Student: The target is (3R)-hydroxymyristoyl-[acyl-carrier-protein] dehydratase from Bacteroidota.

Target sequence: MLIEGLYSVESFEKEGKNVTATVKLNAAHDVFKGHFPGNPVMPGVCMIQIIKELTEQATEKMLFLSVATNVKFMAIINPEKNDTIQLKLTITEEEAIVKVKNTTTFDDTLALKLSATFNILT

Starting nanobody: QVQLVESGGGLVQPGGSLRLSCAASGFTFSGHSMNWYRQVPGQGLEWVTSIDRDGDTEYADSVKGRFTVSRDNPKSTVSLQMNSLKPEDTGVYYCMAIREENFSPDHWGQGTQVTVSS

Predicted complex (target, then binder):
């Protein structure tokens, strides 16, 4: 899924295996239309795609999602109320795959936990 | 055609119990994380609970100890047992599915009303 114009990376800091990124969401994006007028909800698939793209930035590899596990949405991300989210990624690179653990927060509220395994595309 | 259909809502007194069910069709249920959300009157959507494809669960603090989520993959259903209900649990409860393997779009049900009132 192409999510052009959905978000911008406001900060991106990598230290070893750990990435901390601050992302600003575009509340006017078409992805928020059609579900709960007046209560836009950040789609979970878009969050997984953001995590993939940040991981691609961190590893400089092209990635394809193999599996996501332990996917838990623990708060609503409503971009009209909170348009800035922080993602903390722990990234482990192996020969053919990349593993990621993510926590996503806004205003110190935990919104999403997931683990993902990506295949490296060559 | 993907469908999620919630059922089991109704009117119940404080302290009562309800069991919600979400029946899924049109996709491979066992490959999805299943989630319950609620829309509380006068407020936005609130996450309630999640159960991943391996059966691991998480709960909002406001429902821990009172609500239990479960899934039945052969029947393509997820259930929410709600005990010790409070007036603040009143709302429209939605089932939501995310495919964990390939970025499939989120799927939302139509909702079922739960009303907790004297």
């Amino acid at each position: 899924m192409l999510i052009e114009g959905l978000y911008s990376v406001e900060s991106f800091e990598k230290e070893g295996k750990n990435v901390t990124a601050t992302v600003k969401l575009n509340a006017a994006h078409d992805v928020f239309k059609g579900h709960f007028p007046g209560n836009p909800v950040m789609p979970g698939v878009c969050m997984i795609q953001i995590i993939k793209e940040l991981t691609e930035q961190a590893t400089e590899k092209m990635l394809f999602l193999s599996v996501a596990t332990n996917v838990k949405f623990m708060a609503i991300i409503n971009p009209e109320k909170n348009d800035t989210i922080q993602l903390k990624l722990t990234i482990t690179e192996e020969e053919a795959i990349v593993k990621v653990k993510n926590t996503t927060t806004f205003d110190d509220t935990l919104a999403l936990k997931l683990s993902a395994t990506f295949n490296i595309l060559t | 055609q993907v469908q999620l259909v919630e059922s089991g809502g109704g009117l119940v007194q404080p302290g009562g119990s309800l069991r919600l069910s979400c029946a899924a069709s049109g996709f491979t249920f066992s490959g999805h994380s299943m989630n319950w959300y609620r829309q509380v009157p006068g407020q936005g959507l609130e996450w309630v609970t999640s159960i991943d494809r391996d059966g691991d669960t998480e709960y909002a603090d406001s429902v821990k100890g009172r609500f239990t989520v479960s899934r039945d993959n052969p029947k393509s259903t997820v259930s929410l047992q709600m005990n010790s209900l409070k007036p603040e649990d009143t709302g429209v409860y939605y089932c939501m599915a995310i495919r964990e393997e390939n970025f499939s779009p989120d799927h939302w049900g139509q909702g079922t009303q739960v009303t907790v009132s004297s």

Tutor: All structures and changes in binding here are computed, and none has been checked by measurement.

Student: Should I prioritize D106E in the binder's CDR3, numbering sequentially along the chain?

Tutor: There is no particular reason to; predicted binding is about the same. The replacement lengthens the side chain and keeps its charge. Neither version is placed reliably on the target, so the starting design remains the parent.

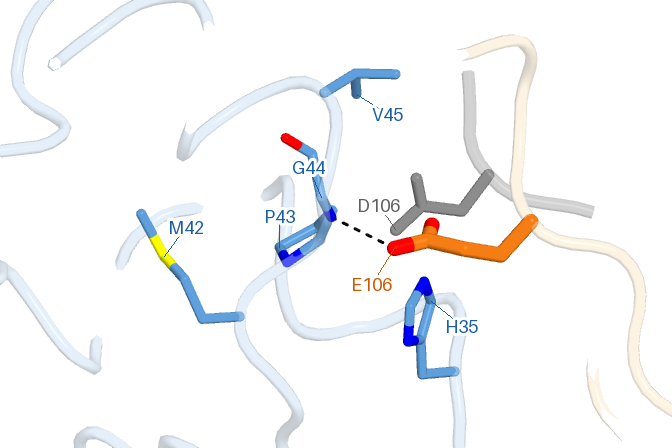
D106E near target H35, P43, G44 and V45, with the old side chain gray, the new one orange and target residues blue. Each close-up shows one of several predicted models, with close polar atoms joined by dashes; the text goes by what most predictions agree on, which may be fewer bonds.

Student: Can E100Y and S104D together, both in CDR3, be regarded as beneficial?

Tutor: No, the pair is predicted to be inconsequential. The parent's contacts are uncertain. In the variant, Y100 lies against target G44, V45, I48, A68 and V71 and forms a backbone hydrogen bond with A68, while D104 grazes V45. These contacts bring no net gain, and the two effects cannot be separated. Neither replacement is kept.

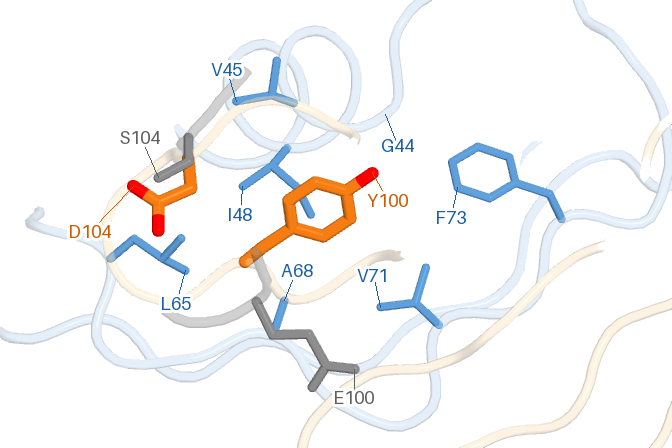
E100Y and S104D with target G44, V45, I48, A68 and V71.

Student: With D54T in CDR2, would the binder hold on more firmly?

Tutor: No, it is expected to hold about as firmly as before. Threonine removes a negative charge but makes no consistent contact with the target, which may explain the indifference. D54 stays.

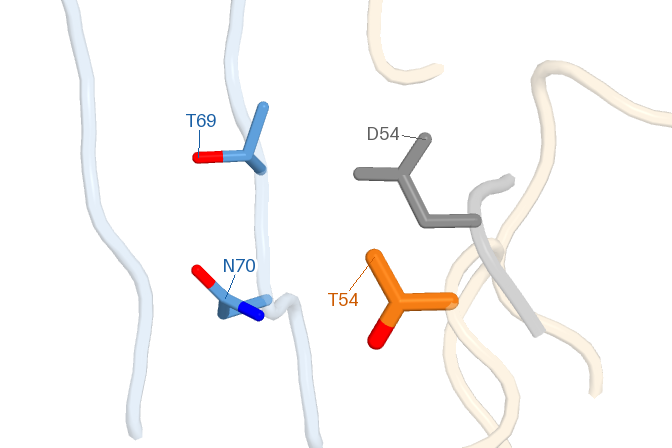
D54T near target T69 and N70.

Student: Is D106I a neutral change?

Tutor: No, it is predicted to be detrimental and is dropped. Neither structure is dependable enough to show why. Since glutamate is tolerated here and hydrophobic isoleucine is not, the position may favor an acid.

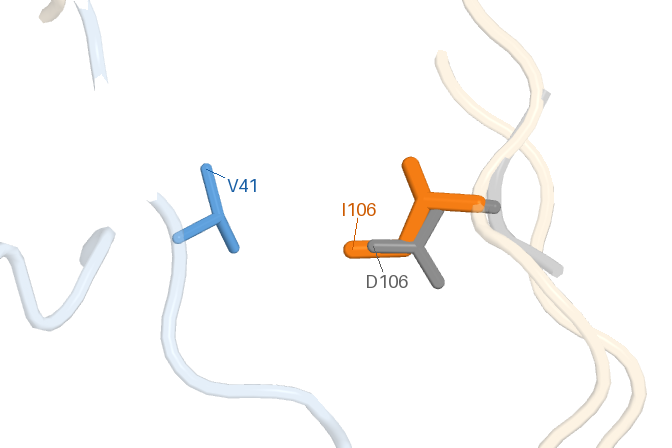
D106I near target V41, with the old binder laid onto the new pose.

Student: If we swap in N35D in CDR1, does the binder hold on any differently?

Tutor: Yes, it loses hold in the prediction, so N35 stays. A neutral amide becomes a charged group of similar size, but both binding modes are uncertain and no contact explains the loss.

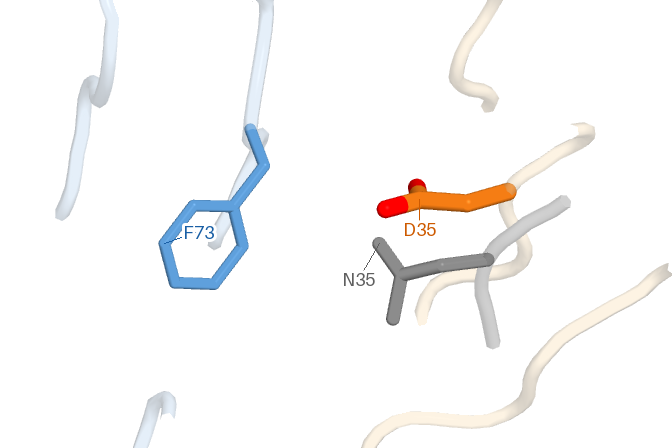
N35D near target F73.

Student: Should I prioritize E58R in CDR2?

Tutor: No, deprioritize it; predicted binding falls. The replacement reverses the charge, but without a trustworthy placement for either version I cannot name a target residue responsible. The parent is unchanged.

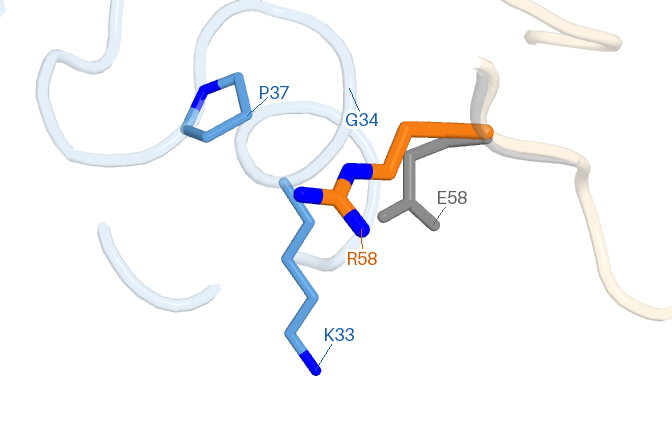
E58R near target K33, G34 and P37, with the old binder laid onto the new pose.

Student: Can E101L in CDR3 be regarded as beneficial?

Tutor: No, it is computed to be inconsequential. The glutamate's contacts are unresolved, while leucine rests against V67 in a target strand. That hydrophobic pairing looks reasonable, but it brings no clear gain and is not kept.

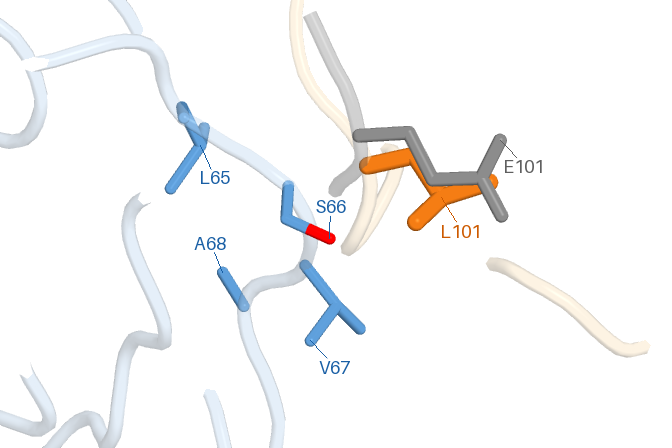
E101L beside target L65, S66, V67 and A68.

Student: Would the binder hold on more firmly with E100N?

Tutor: Yes, more firmly, according to the prediction. Where the parent has no reliable placement, N100 now sits against target A68. Their backbones share a hydrogen bond, and the asparagine side chain makes another to the A68 backbone. A short, neutral amide seems well suited to this strand's available backbone groups. This variant becomes the parent.

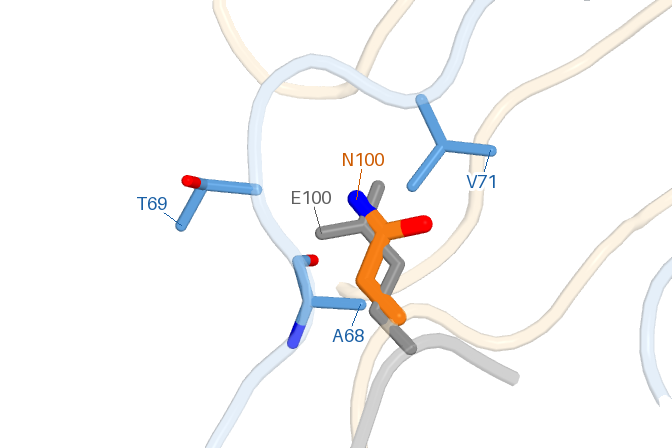
E100N with target A68, T69 and V71.

Student: Is N102V in CDR3 neutral?

Tutor: Yes, it is predicted to be neutral. N102 only brushes target F64 and L65, and valine brushes just L65, while binder E101 loses its packing against V67. Position 102 seems too peripheral for this replacement to matter, and N102 stays.

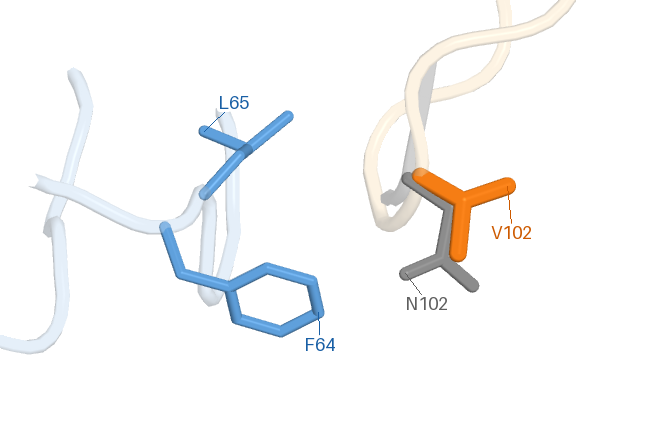
N102V near target F64 and L65.

Student: If we swap in D106N, does the binder hold on any differently?

Tutor: Yes, its predicted hold weakens. In the current parent, D106 lies against target P43 and hydrogen-bonds to the backbone of G44 and V45. With asparagine, the placement becomes uncertain. G44 and V45 begin a helix, where free backbone NH groups and the helix dipole typically favor a negative charge. That would fit glutamate being tolerated while isoleucine and asparagine are not. D106 stays.

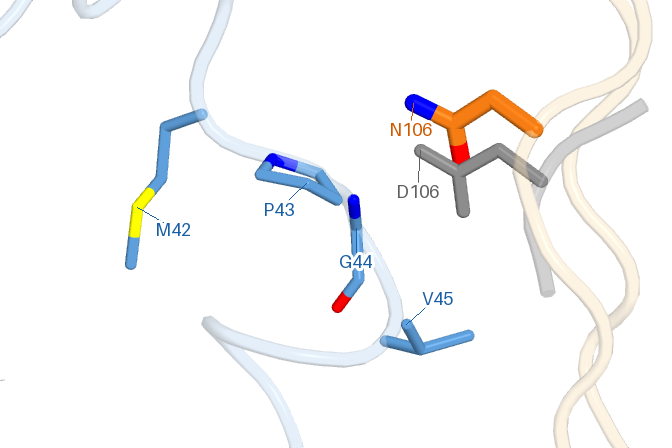
D106N with target M42, P43, G44 and V45.

Student: Should I prioritize R99S in CDR3?

Tutor: Yes, prioritize it; predicted binding rises. Both arginine and serine only skim target I48, so direct contact does not explain it. Elsewhere, binder I98 gains packing against target G44 and binder E101 loses it against V67. Perhaps the smaller side chain lets the loop settle differently. R99S joins the parent.

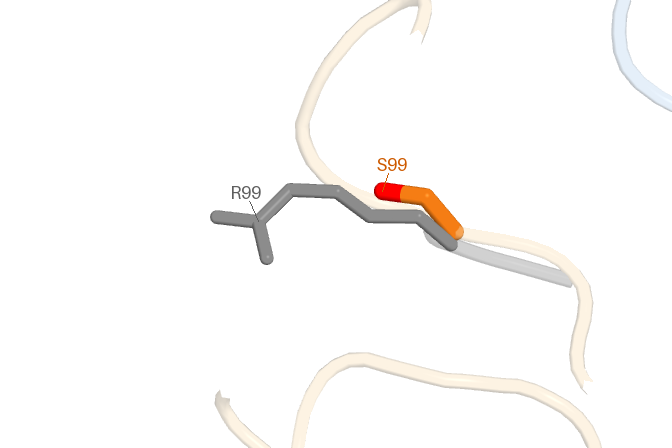
R99S, with no target residue close enough to be drawn.

Student: Can S33A in CDR1 with R53Y in CDR2 be regarded as beneficial?

Tutor: Yes, the pair is predicted to be beneficial. A33 gives up serine's hydrogen bond to the target V71 backbone but still rests against V71. R53 only grazes target V67 and A68, whereas Y53 lies against T69. Binder D52 gains hydrogen bonds to the backbone of N70 and V71. Meanwhile, binder W47 loses packing against A75, and N100 against A68.

CDR2 may fit the target's N70 loop better this way, though neither replacement can be credited alone. Both enter the parent.

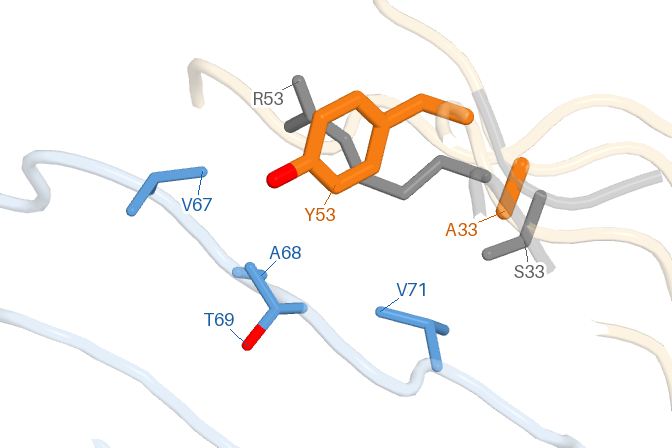
S33A and R53Y with target V67, A68, T69 and V71.

Student: Would the binder hold on more firmly with N100D?

Tutor: No, far less firmly in the prediction. N100 makes both of its hydrogen bonds to target A68, but with aspartate the complex has no dependable arrangement. Aspartate has nearly the same shape, yet it is charged and lacks the amide's hydrogen donor. It could therefore be repelled by a backbone carbonyl that asparagine satisfies, which also fits the original glutamate faring worse than asparagine. N100 stays.

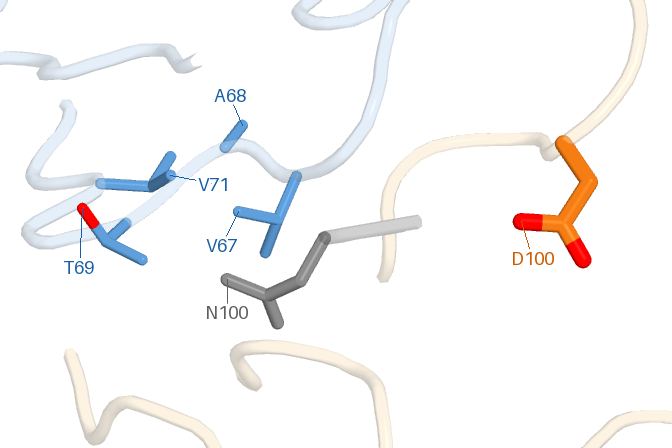
N100D with target V67, A68, T69 and V71, the variant laid onto the earlier design's pose.

Student: Is E101R neutral?

Tutor: No, it is predicted to be beneficial and joins the parent. E101 makes only glancing contact with target L65 and S66, while R101 lies against V67. Leucine also reached V67 without a gain, albeit in an earlier parent, so that contact may not be the whole reason. Arginine's length or charge might help, though no salt bridge appears.

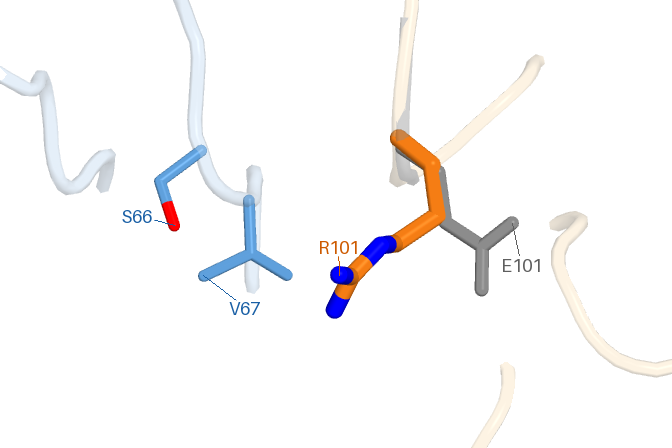
E101R beside target S66 and V67.

Student: If we swap in S104F in CDR3, does the binder hold on any differently?

Tutor: Yes, it is expected to lose hold, so this round leaves the parent unchanged. Serine and phenylalanine both just brush target V45, and the contacts do not explain the loss. The ring adds bulk without finding a surface to cover.

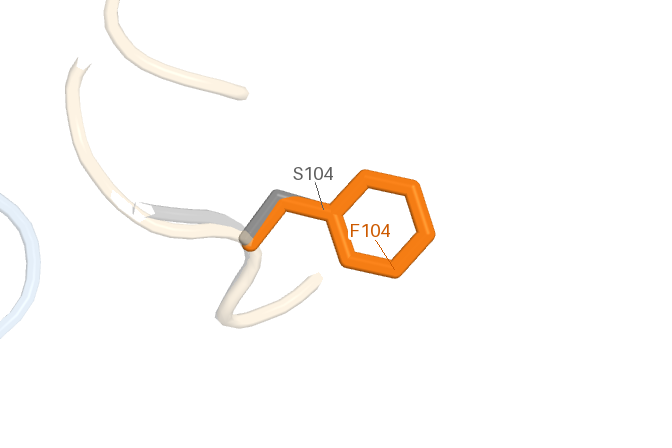
S104F, with no target residue close enough to be drawn.

Student: Should I prioritize F103A in CDR3?

Tutor: No, deprioritize it; predicted binding falls. F103 nestles against V45, I48, Q49 and K52 of the target helix and L65 of a strand. Alanine keeps only a faint contact with V45, probably leaving that largely hydrophobic patch uncovered. F103 stays.

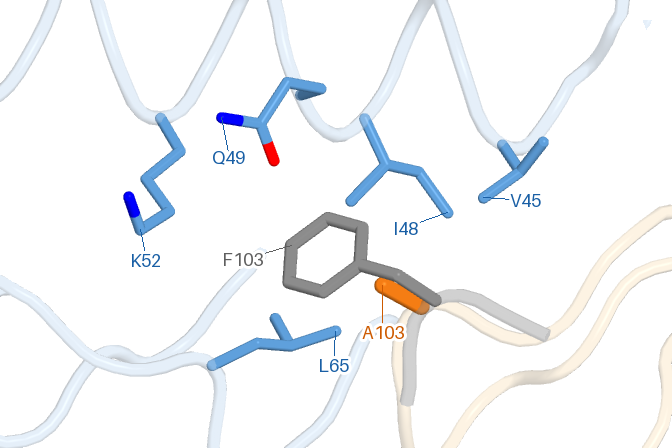
F103A with target V45, I48, Q49, K52 and L65.

Student: Which design comes out best overall?

Tutor: The one carrying S33A, R53Y, R99S, E100N and E101R. It is predicted to bind far better than the start, with a confidently modelled interface.

Its sequence is: QVQLVESGGGLVQPGGSLRLSCAASGFTFSGHAMNWYRQVPGQGLEWVTSIDYDGDTEYADSVKGRFTVSRDNPKSTVSLQMNSLKPEDTGVYYCMAISNRNFSPDHWGQGTQVTVSS

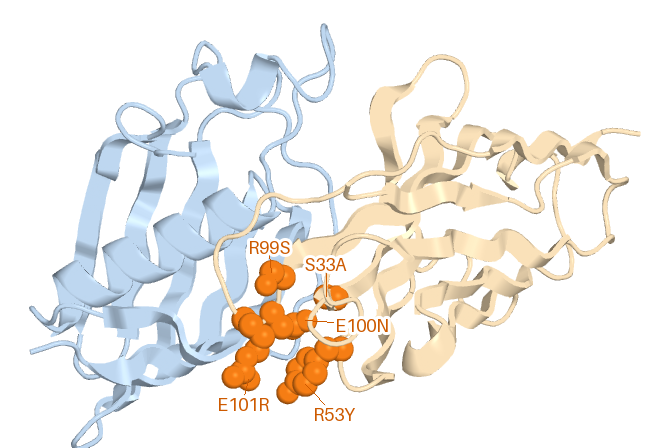
The whole final complex, with the target pale blue, the binder pale orange and side chains that differ from the start as orange spheres.

Student: So what does this target want from a binder?

Tutor: The predictions favor three CDR3 anchors: a neutral amide at 100 for the target's A68 backbone, a large hydrophobic ring at 103 between the helix and L65, and an acid at 106 for the backbone of G44 and V45. Around them, they favor serine at 99, arginine at 101 against V67, and A33 together with Y53 beside V71 and T69.

Other modelled contacts go untested by replacement. Binder D52 hydrogen-bonds to the backbone of N70 and V71, and D56 forms a salt bridge with K72. Binder I98 and framework residues Y37, L45, W47 and W108 cover target H35, F36, F73, M74 and I76.

The predictions argue against an acid at binder position 100 above all. They also disfavor losing the charge at 106, shrinking 103, and placing phenylalanine at 104, aspartate at 35 or arginine at 58, where the final design's glutamate lies against target K72 and M74.